The target is a glutathione transferase from a fungus of the Sordariomycetidae, and the sequence used here may cover only one domain of it. Its site is a mostly helical surface, edged by loops, where nonpolar patches lie among polar and charged side chains.

Target sequence: MAIKVYGNQGSTCTQRVLTTLYEKDVPYELIVIDLAKRDNKSEKYMELHPFGKVPVLDDDGFIVFESRAIAKYIAKKYASQGTPLMPTDGDTKAYGLFEQACSIEEFYFNPPTSAITFEKVFKAYEFFPS

Starting design, a minibinder of 74 residues: MTKQELRLILLISLIAAFYPVALLEKKGDKEKAEELLREIVKISSGASKYFFKLMKEAGVTIDEQIEIVKKILE

Structure prediction before any mutation:
């Protein structure tokens, strides 16, 4: 049980990783990075994430960041447990359609959606975990 | 695409919408949550249309995804 997630529960990108771990029934430790204190910009933390962002996955010393990459890593590593999340290996057409959908989300869906949710949810409520 | 193939796309790809909606629902603001979903569809137009068609074909509902996020927020 060696999965650690450096992140903040108020971060959409952290939630992407945590949701994937939940669906795969993978235990993890959340190491909270205090964004208000700018702990994400500390020299020590930026050794893990060169852009100083959350989340970072630490899989028993293997470090990877980018929440969408982390989610695919988890889905693939734990393919044999929890909810199946990715196309079966060897199905090239299914994989192509899967990656097409992922690209559509990242480049066409996420930008306008993030902008409006910031304005309507995060900015207006000054959200803090309670 | 099968339900299995769509689940990762919905779970990890659409979190930008499902997380904020789940927050509003957890606070009891269901009417605001529904309005936010409508606004997301409007502003992301073709991309939302694409994903909702895939969800319909797979028999996956938005409510199912929102409930997963709400469980994690506990």
């Amino acid at each position: 049980m060696a999965i650690k997630v450096y992140g903040n529960q108020g971060s959409t990108c952290t939630q992407r990783v945590l949701t994937t771990l939940y669906e795969k029934d993978v235990p993890y430790e959340l190491i909270v990075i205090d964004l208000a204190k700018r702990d994400n910009k500390s020299e020590k933390y930026m050794e893990l994430h060169p852009f100083g962002k959350v989340p970072v996955l630490d899989d028993d010393g293997f470090i990877v960041f980018e929440s969408r990459a982390i989610a695919k890593y988890i889905a693939k590593k734990y393919a044999s447990q929890g909810t199946p999340l990715m196309p079966t290996d060897g199905d090239t057409k299914a994989y192509g359609l899967f990656e097409q959908a992922c690209s559509i989300e990242e480049f066409y869906f996420n930008p306008p959606t993030s902008a409006i949710t910031f304005e309507k949810v995060f900015k207006a409520y000054e959200f803090f975990p309670s | 695409m099968t339900k299995q193939e769509l689940r990762l796309i919905l779970l990890i790809s659409l979190i930008a919408a499902f997380y904020p909606v789940a927050l509003l629902e957890k606070k009891g603001d269901k009417e605001k949550a529904e309005e936010l979903l409508r606004e997301i569809v409007k502003i992301s137009s073709g991309a939302s249309k694409y994903f909702f068609k895939l969800m319909k074909e797979a028999g996956v509902t938005i409510d199912e995804q929102i409930e997963i996020v709400k469980k994690i927020l506990e």

The binder lays its first helix along the site, from around target Leu85 and Phe98 at one end to target Phe122 at the other, and its other three helices add flanking contacts. All structures and effects described here are computed from a structural model, so they are plausible predictions rather than measurements. Each step applies mutations to the working design, the best binder so far, and is compared with it.

Step 1 changes Pro20 to Ala, Ser44 to Thr and Ile72 to Val. With these in place, the binder is predicted to outperform the starting design. In the second helix, Thr44 keeps the contact with target Phe109 and also reaches target Pro112, plausibly through its extra methyl group. In the fourth, Val72 adds target Leu18 to its neighbours, while Ala20 in the first gives up target Val121. No single mutation can take the credit, and all three are carried forward.

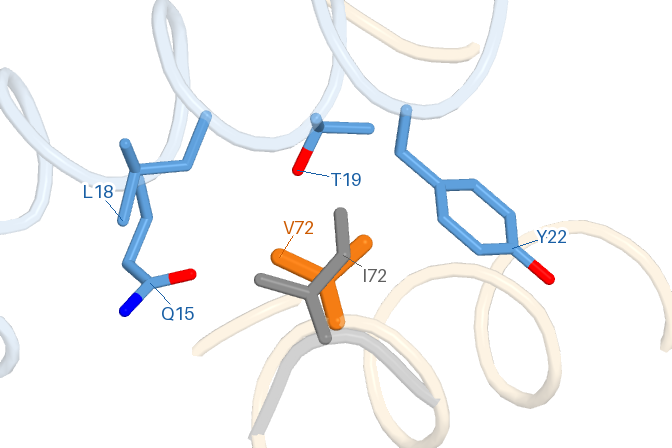
Ile72 to Val near target Leu18, Thr19 and Tyr22, with the old side chain gray, the new one orange and target residues blue. These views use one predicted model apiece and draw its polar contacts as dashes; the text counts only contacts that most of the models share.

Step 2 changes Ala47 to Gly and Tyr50 to Phe, both in the third helix. Predicted binding with this pair worsens, and neither is kept. Phe50 rests on target Ala101 and Ile104 as the tyrosine does, but Gly47 loses target Tyr108 and only grazes target Phe109. Glycine removes a methyl group from this aromatic patch and tends to destabilize helices, making it the likelier cause.

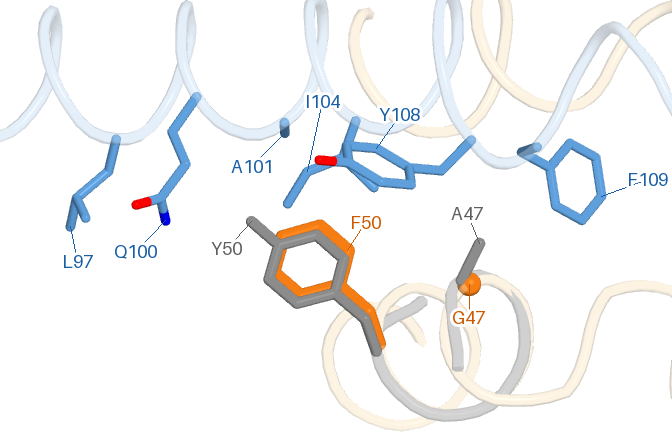
Tyr50 to Phe and Ala47 to Gly, with target Ala101, Ile104, Tyr108 and Phe109.

Step 3 changes Ala20 to Pro and Val60 to Ile. With these, the modelled binder appears to hold the target about as tightly, so the working design stands. Pro20 regains target Val121 to no evident benefit, and binder position 60 lies in a loop with no lasting target contact. This suggests that the gain in step 1 owes little to Ala20.

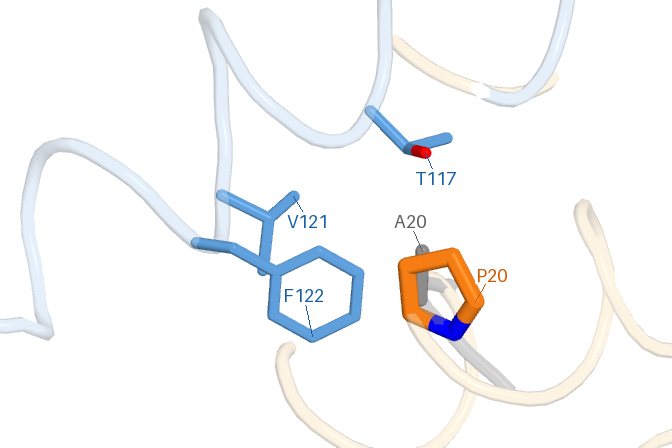
Ala20 to Pro, with target Thr117, Val121 and Phe122.

Step 4 changes Ile15 to Asp and Ala20 to Arg. Their predicted effect on binding is negative, and both are dropped. Ile15, midway along the first helix, lies against target Gln15 and Arg16, whereas Asp15 hardly reaches the target. A nearby arginine apparently does not make a negative charge worth the lost packing. Arg20 trades target Phe122 for Val121 and may share the blame.

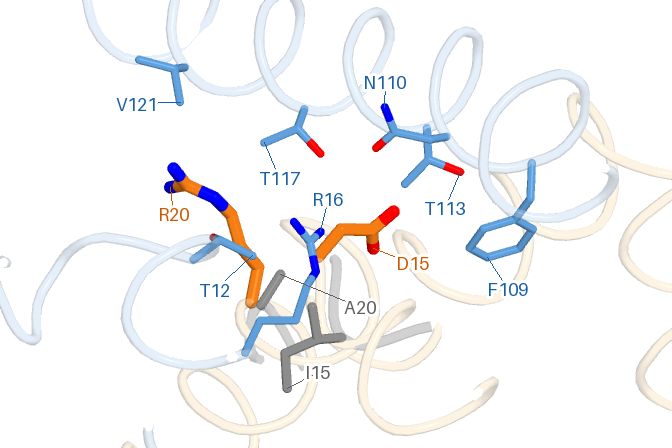
Ile15 to Asp and Ala20 to Arg, with target Thr12, Arg16, Thr117 and Val121.

Step 5 pairs Ala20 to Pro with Ile43 to Lys. With both in place, the binder is predicted to roughly match the working design, which stays unchanged. Pro20 again picks up target Val121, while the side chain at binder position 43 shifts from target Pro112 to Ile116. Lysine's long hydrocarbon stem may stand in for isoleucine here.

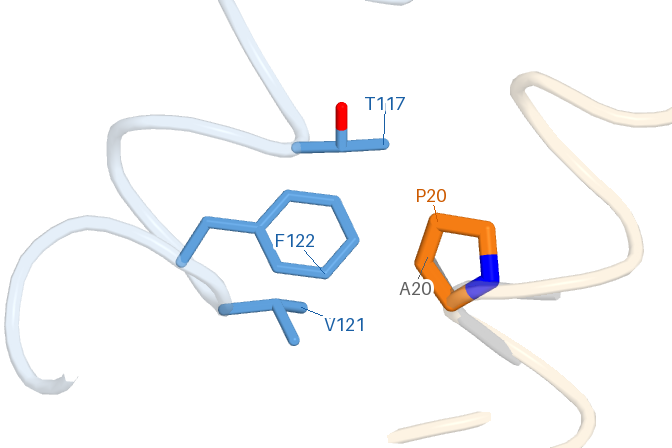
Ala20 to Pro, beside target Thr117, Val121 and Phe122.

Step 6 changes Gln4 to Glu, Glu5 to Gln, Ala17 to Pro and Tyr19 to Phe, all in the first helix. Computed binding improves, and all four join the working design. Glu4 stays on target Pro84. Gln5 hydrogen bonds to the backbone of target Met86 and removes a negative charge from the vicinity of target Asp91. Pro17 adds target Thr113, while Phe19 gives up a hydrogen bond to the backbone of target Gln9 and touches target Ser11. Their separate contributions are unresolved.

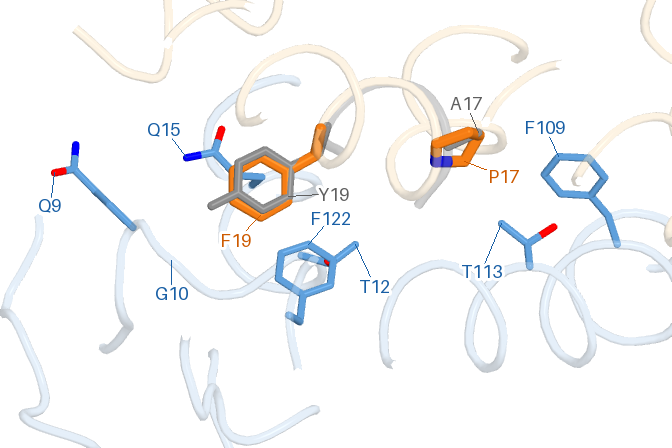
Tyr19 to Phe and Ala17 to Pro, with target Gln9, Gly10, Phe109, Thr113 and Phe122.

Step 7 changes Ala16 to Glu and Phe18 to Ala. With them, the binder is predicted to bind more tightly, and both are kept. Ala16 scarcely reaches the target, but the longer Glu16 settles among target Thr12, Thr113, Ser114 and Thr117, hydrogen bonding to the last. A carboxylate suits this cluster of hydroxyl groups and probably explains the gain. Binder position 18 has no stable target contact either way, though an indirect effect is possible.

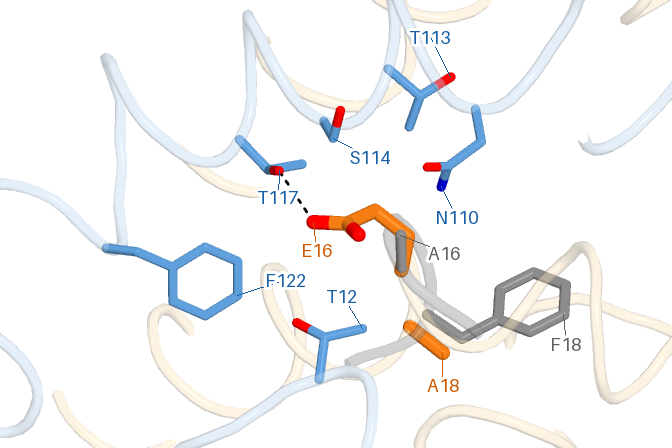
Ala16 to Glu and Phe18 to Ala, with target Thr12, Thr113, Ser114 and Thr117.

Step 8 changes Ile12 to Val, Pro17 to Arg and Lys27 to Arg. The modelled effect on binding is strongly negative, so none is kept. The shorter Val12 touches target Thr20 but loses target Arg68, Ala71 and Glu105, along with the backbone hydrogen bond to target Arg16. Arg17 remains on target Phe109, and Arg27 gains a hydrogen bond to target Tyr125, which leaves Val12 the leading suspect.

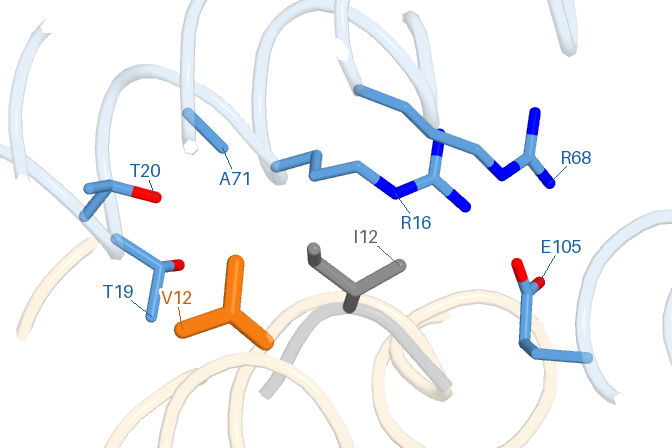
Ile12 to Val, with target Arg16, Thr20, Arg68, Ala71 and Glu105.

Step 9 changes Leu8 to Phe, Ile40 to Val and Leu73 to Val. With these in place, the binder is expected to underperform the working design and is set aside. Leu8 occupies a largely nonpolar pocket that includes target Ala71, Leu85, Met86 and Phe98. Phe8 keeps those neighbours but loses the backbone hydrogen bond to target Leu85, perhaps because the ring displaces the helix. Val40 retains its contacts, and Val73 meets target Gln15.

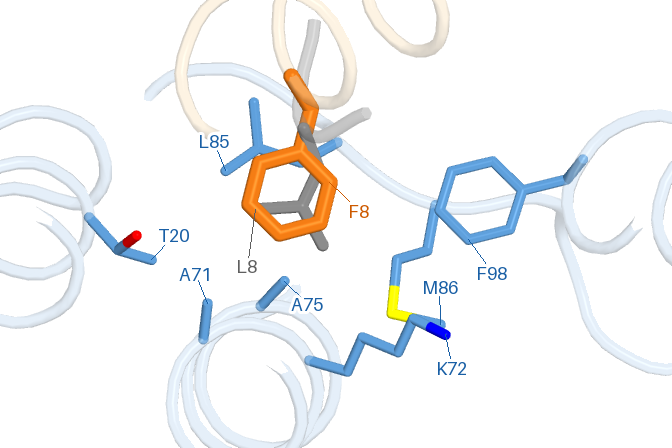
Leu8 to Phe, with target Ala71, Leu85, Met86 and Phe98.

Step 10 changes Glu4 to Leu and Glu16 to Leu. Predicted binding worsens sharply, and both glutamates stay. Leu16 occupies much the same polar patch but cannot form the side-chain hydrogen bond to target Thr117, suggesting that filling this space is not enough. Leu4 touches target Pro84 instead of Thr83 and could also contribute.

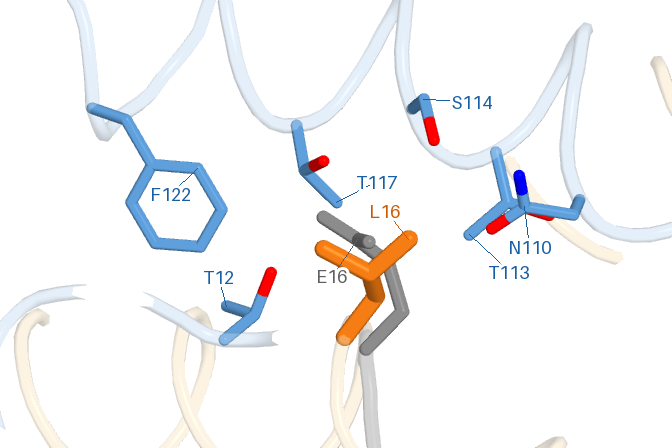
Glu16 to Leu, with target Thr12, Thr113, Ser114, Thr117 and Phe122.

Step 11 changes Met1 to Leu, Glu4 to Val and Tyr50 to Met. With these, the modelled binder appears to bind far less tightly and is discarded. At the binder's amino terminus, Leu1 loses target Pro87 and Phe98, while in the third helix Met50 loses target Ala101. Val4 exchanges target Thr83 for Pro84. Thinner coverage of the target's nonpolar surface is a reasonable explanation.

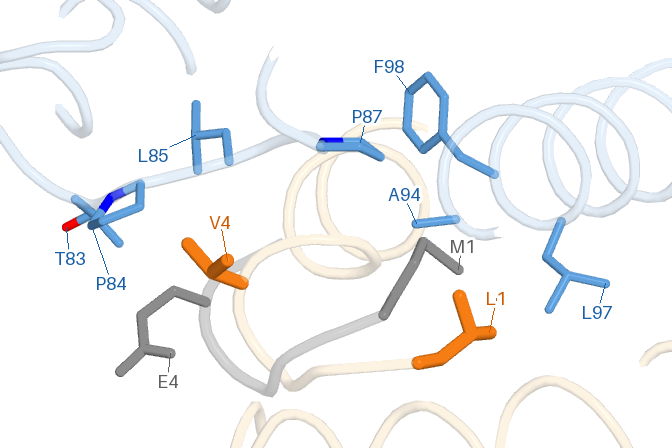
Met1 to Leu and Glu4 to Val, with target Thr83, Pro84, Pro87, Ala94 and Phe98.

Step 12 changes Glu4 to Met, Leu6 to Phe, Pro17 to Met and Phe19 to Tyr. Their computed effect on binding is negative, and none is retained. Met17 and Tyr19 keep the existing contacts, Met4 moves to target Pro84, and Phe6 gains target Leu97, Phe98 and Ala101. Binder Met1 meanwhile loses target Pro87 and Phe98, so the new ring may compete with it, but the contacts give no clear explanation.

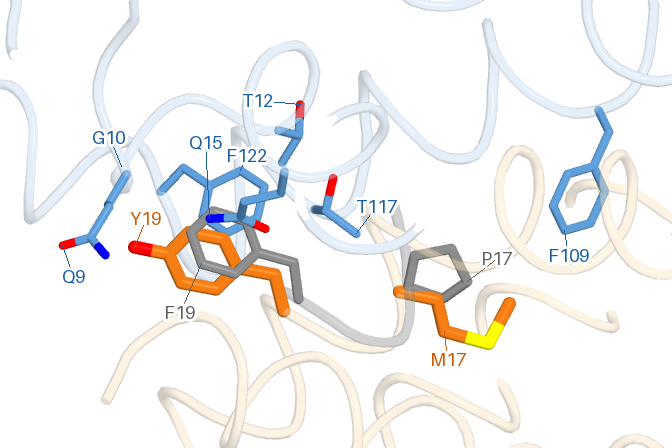
Phe19 to Tyr and Pro17 to Met, with target Gly10, Gln15, Phe109 and Phe122.

Step 13 changes Gln5 to Ser, Ile9 to Val, Glu39 to Gly and Ala47 to Leu. With these in place, the binder is predicted to fall far short of the working design, which stands. Gly39 forfeits the salt bridge to target Lys120 and may loosen the second helix. Ser5 loses target Met86, and Leu47, although larger, loses target Phe109. Only Val9 keeps the same partners, so several losses may add up.

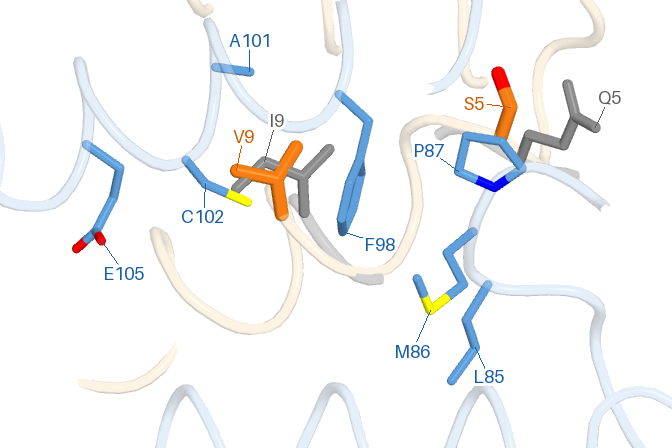
Ile9 to Val and Gln5 to Ser, with target Met86, Pro87, Phe98, Ala101 and Cys102.

Step 14 changes Gln5 to Ile and Leu8 to Ile. Modelled binding worsens greatly, and both are dropped. Ile8 loses target Lys72 and Ala75 as well as the backbone hydrogen bond to target Leu85, while Ile5 trades target Met86 for Phe98. Isoleucine is the same size as leucine but branches nearer the backbone, so the pocket may select for shape as well as hydrophobicity.

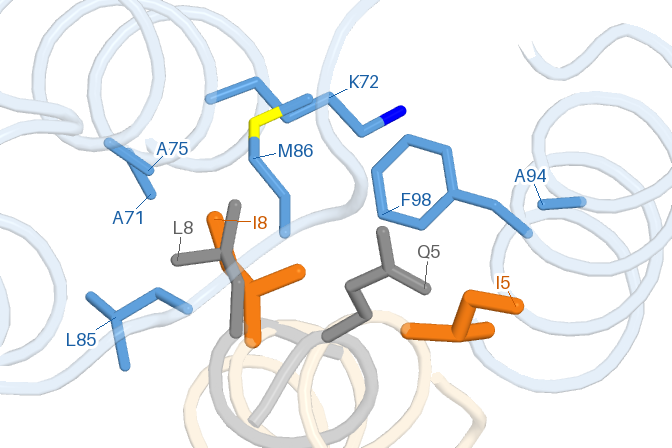
Leu8 to Ile and Gln5 to Ile, with target Lys72, Ala75, Leu85, Met86 and Phe98.

Step 15 changes Met1 to Gln and Leu24 to Tyr. With these, the binder is predicted to bind less tightly, and neither is kept. Met1 lies across target Pro87, Ala94, Leu97 and Phe98, whereas Gln1, similar in length but polar, finds no lasting contact. That loss seems to outweigh a new hydrogen bond from Tyr24 to the backbone of target Lys120.

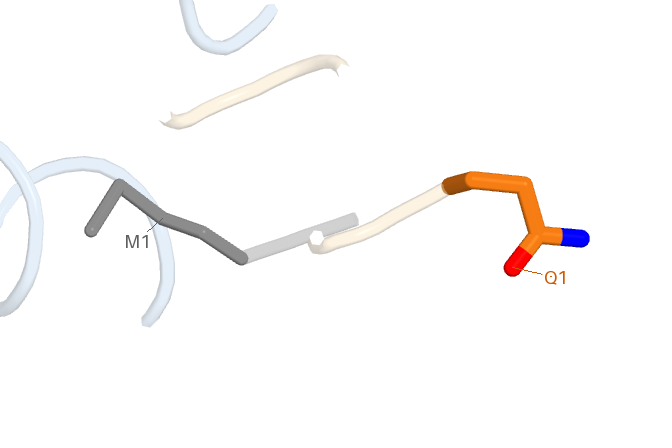
Met1 to Gln, with the old binder laid onto the new pose and no target residue near enough to draw.

Step 16 changes Leu8 to Trp, Ile12 to Trp, Ala47 to Asp and Leu73 to Lys. The predicted effect on binding is strongly negative, and the set is rejected. Both tryptophans make broad contact, and Trp12 hydrogen bonds to target Glu105. Yet the backbone hydrogen bonds to target Leu85 and Arg16 vanish, as does the salt bridge from binder Arg7 to target Glu23, suggesting that the rings unseat the helix. Asp47 largely leaves its aromatic patch, and Lys73 remains peripheral.

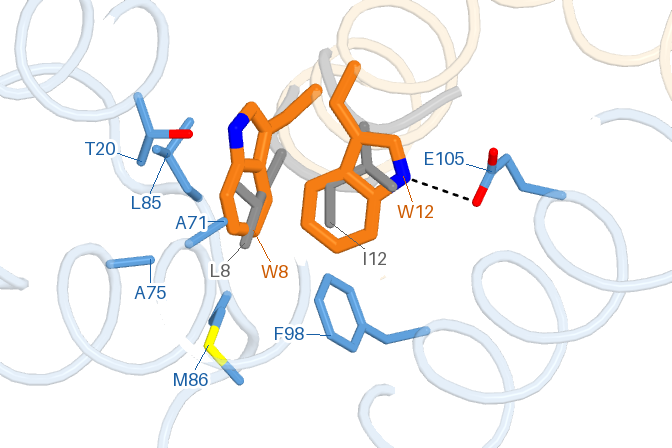
Leu8 to Trp and Ile12 to Trp, with target Ala71, Leu85, Phe98 and Glu105.

Step 17 changes Ile12 to Tyr and Ser13 to Asn. With both in place, the binder is expected to underperform the working design by a wide margin and is discarded. Asn13 gains firmer contact with target Glu105, but Tyr12 loses target Arg68 and Glu105 and the backbone hydrogen bond to target Arg16. Valine and tryptophan also lose that bond, which points to a close fit for isoleucine.

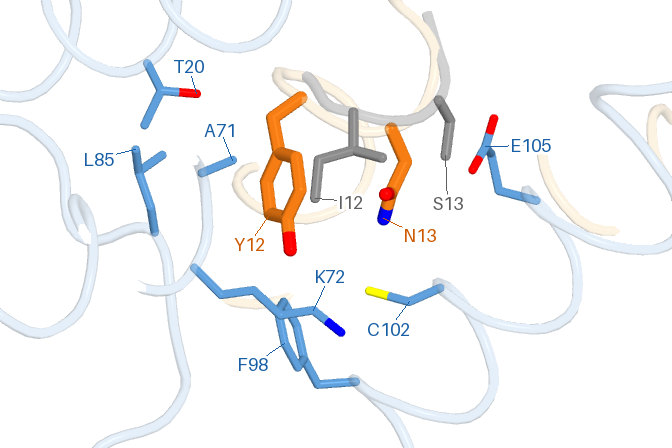
Ile12 to Tyr and Ser13 to Asn, with target Ala71, Lys72, Cys102 and Glu105.

Step 18 changes Gln5 to Glu and Thr44 to Ser, restoring two starting residues. Computed binding worsens markedly, so Gln5 and Thr44 stay. Glu5 loses target Met86 and places its negative charge near target Asp91, where repulsion is likely. Ser44 lacks threonine's methyl group and no longer holds target Phe109 or Pro112. Either mutation, or both, could account for the decline.

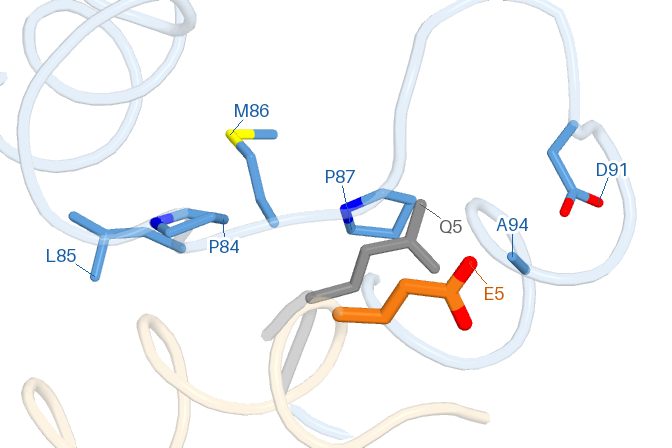
Gln5 to Glu, with target Met86, Pro87 and Asp91.

Step 19 changes Ile9 to Val and Ser13 to Ala. With these, the modelled binder appears to bind more tightly, and both are kept. Val9 preserves the contacts with target Phe98, Ala101 and Cys102, and Ala13 rests against target Glu105, which the serine only brushes. Alanine's preference for helices may also help, although the two mutations are not separated. The result suggests that the loss in step 13 comes from the mutations accompanying Val9.

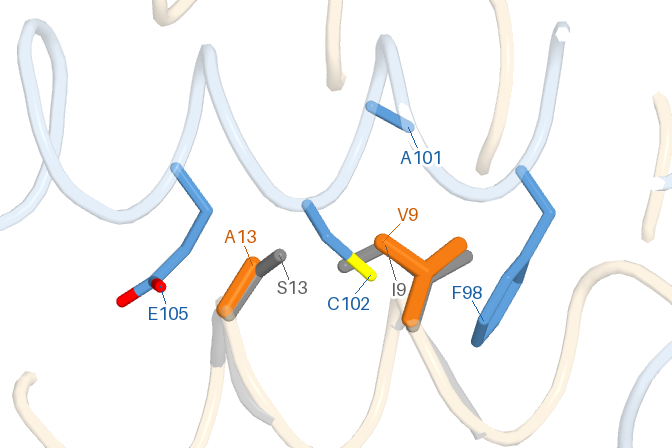
Ile9 to Val and Ser13 to Ala, with target Phe98, Ala101, Cys102 and Glu105.

The design from step 19 is the best overall, combining the mutations of steps 1, 6, 7 and 19. It is predicted to bind far better than the starting design, and its interface is modelled with confidence.

Final design: MTKEQLRLVLLIALIEPAFAVALLEKKGDKEKAEELLREIVKITSGASKYFFKLMKEAGVTIDEQIEIVKKVLE

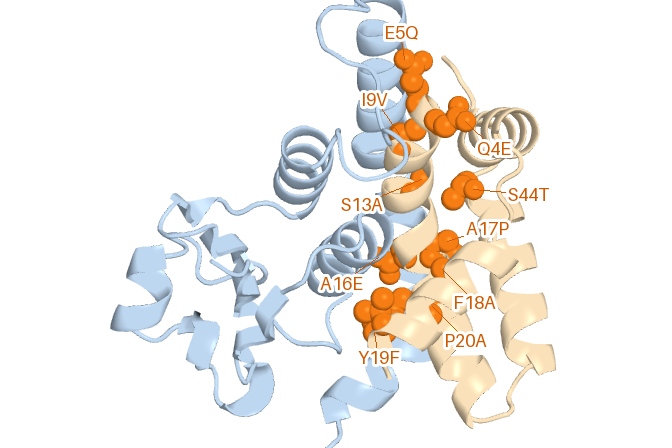
The whole final complex, with the target pale blue, the binder pale orange and side chains that differ from the start as orange spheres.

Against this target, the predictions favor a binder whose first helix carries the interface with closely fitted nonpolar side chains. These include Met1 on target Ala94, Leu97 and Phe98, Leu8 in the pocket by target Leu85, and Ile12 and Ile15 against target Arg16. Smaller residues serve at binder positions 9 and 13, and Phe19 lies against target Gly10 and Phe122. The favored polar residues match their surroundings: neutral Gln5 by the target loop bearing Asp91, Glu16 among the target's hydroxyl groups, and Arg7 and Glu39 in salt bridges with target Glu23 and Lys120. On the flank, compact Thr44 and Ala47 cover target Phe109, while binder positions 20, 43 and 60 appear tolerant of some change.

Because the mutations come in groups, what to avoid is likewise an inference. The predictions disfavor aromatic or differently branched side chains at binder positions 8 and 12, glycine at 39 or 47, negative charge at 5, 15 or 47, a polar residue at 1 and a nonpolar one at 16. They favor preserving the first helix's hydrogen bonds over adding bulk to gain contacts.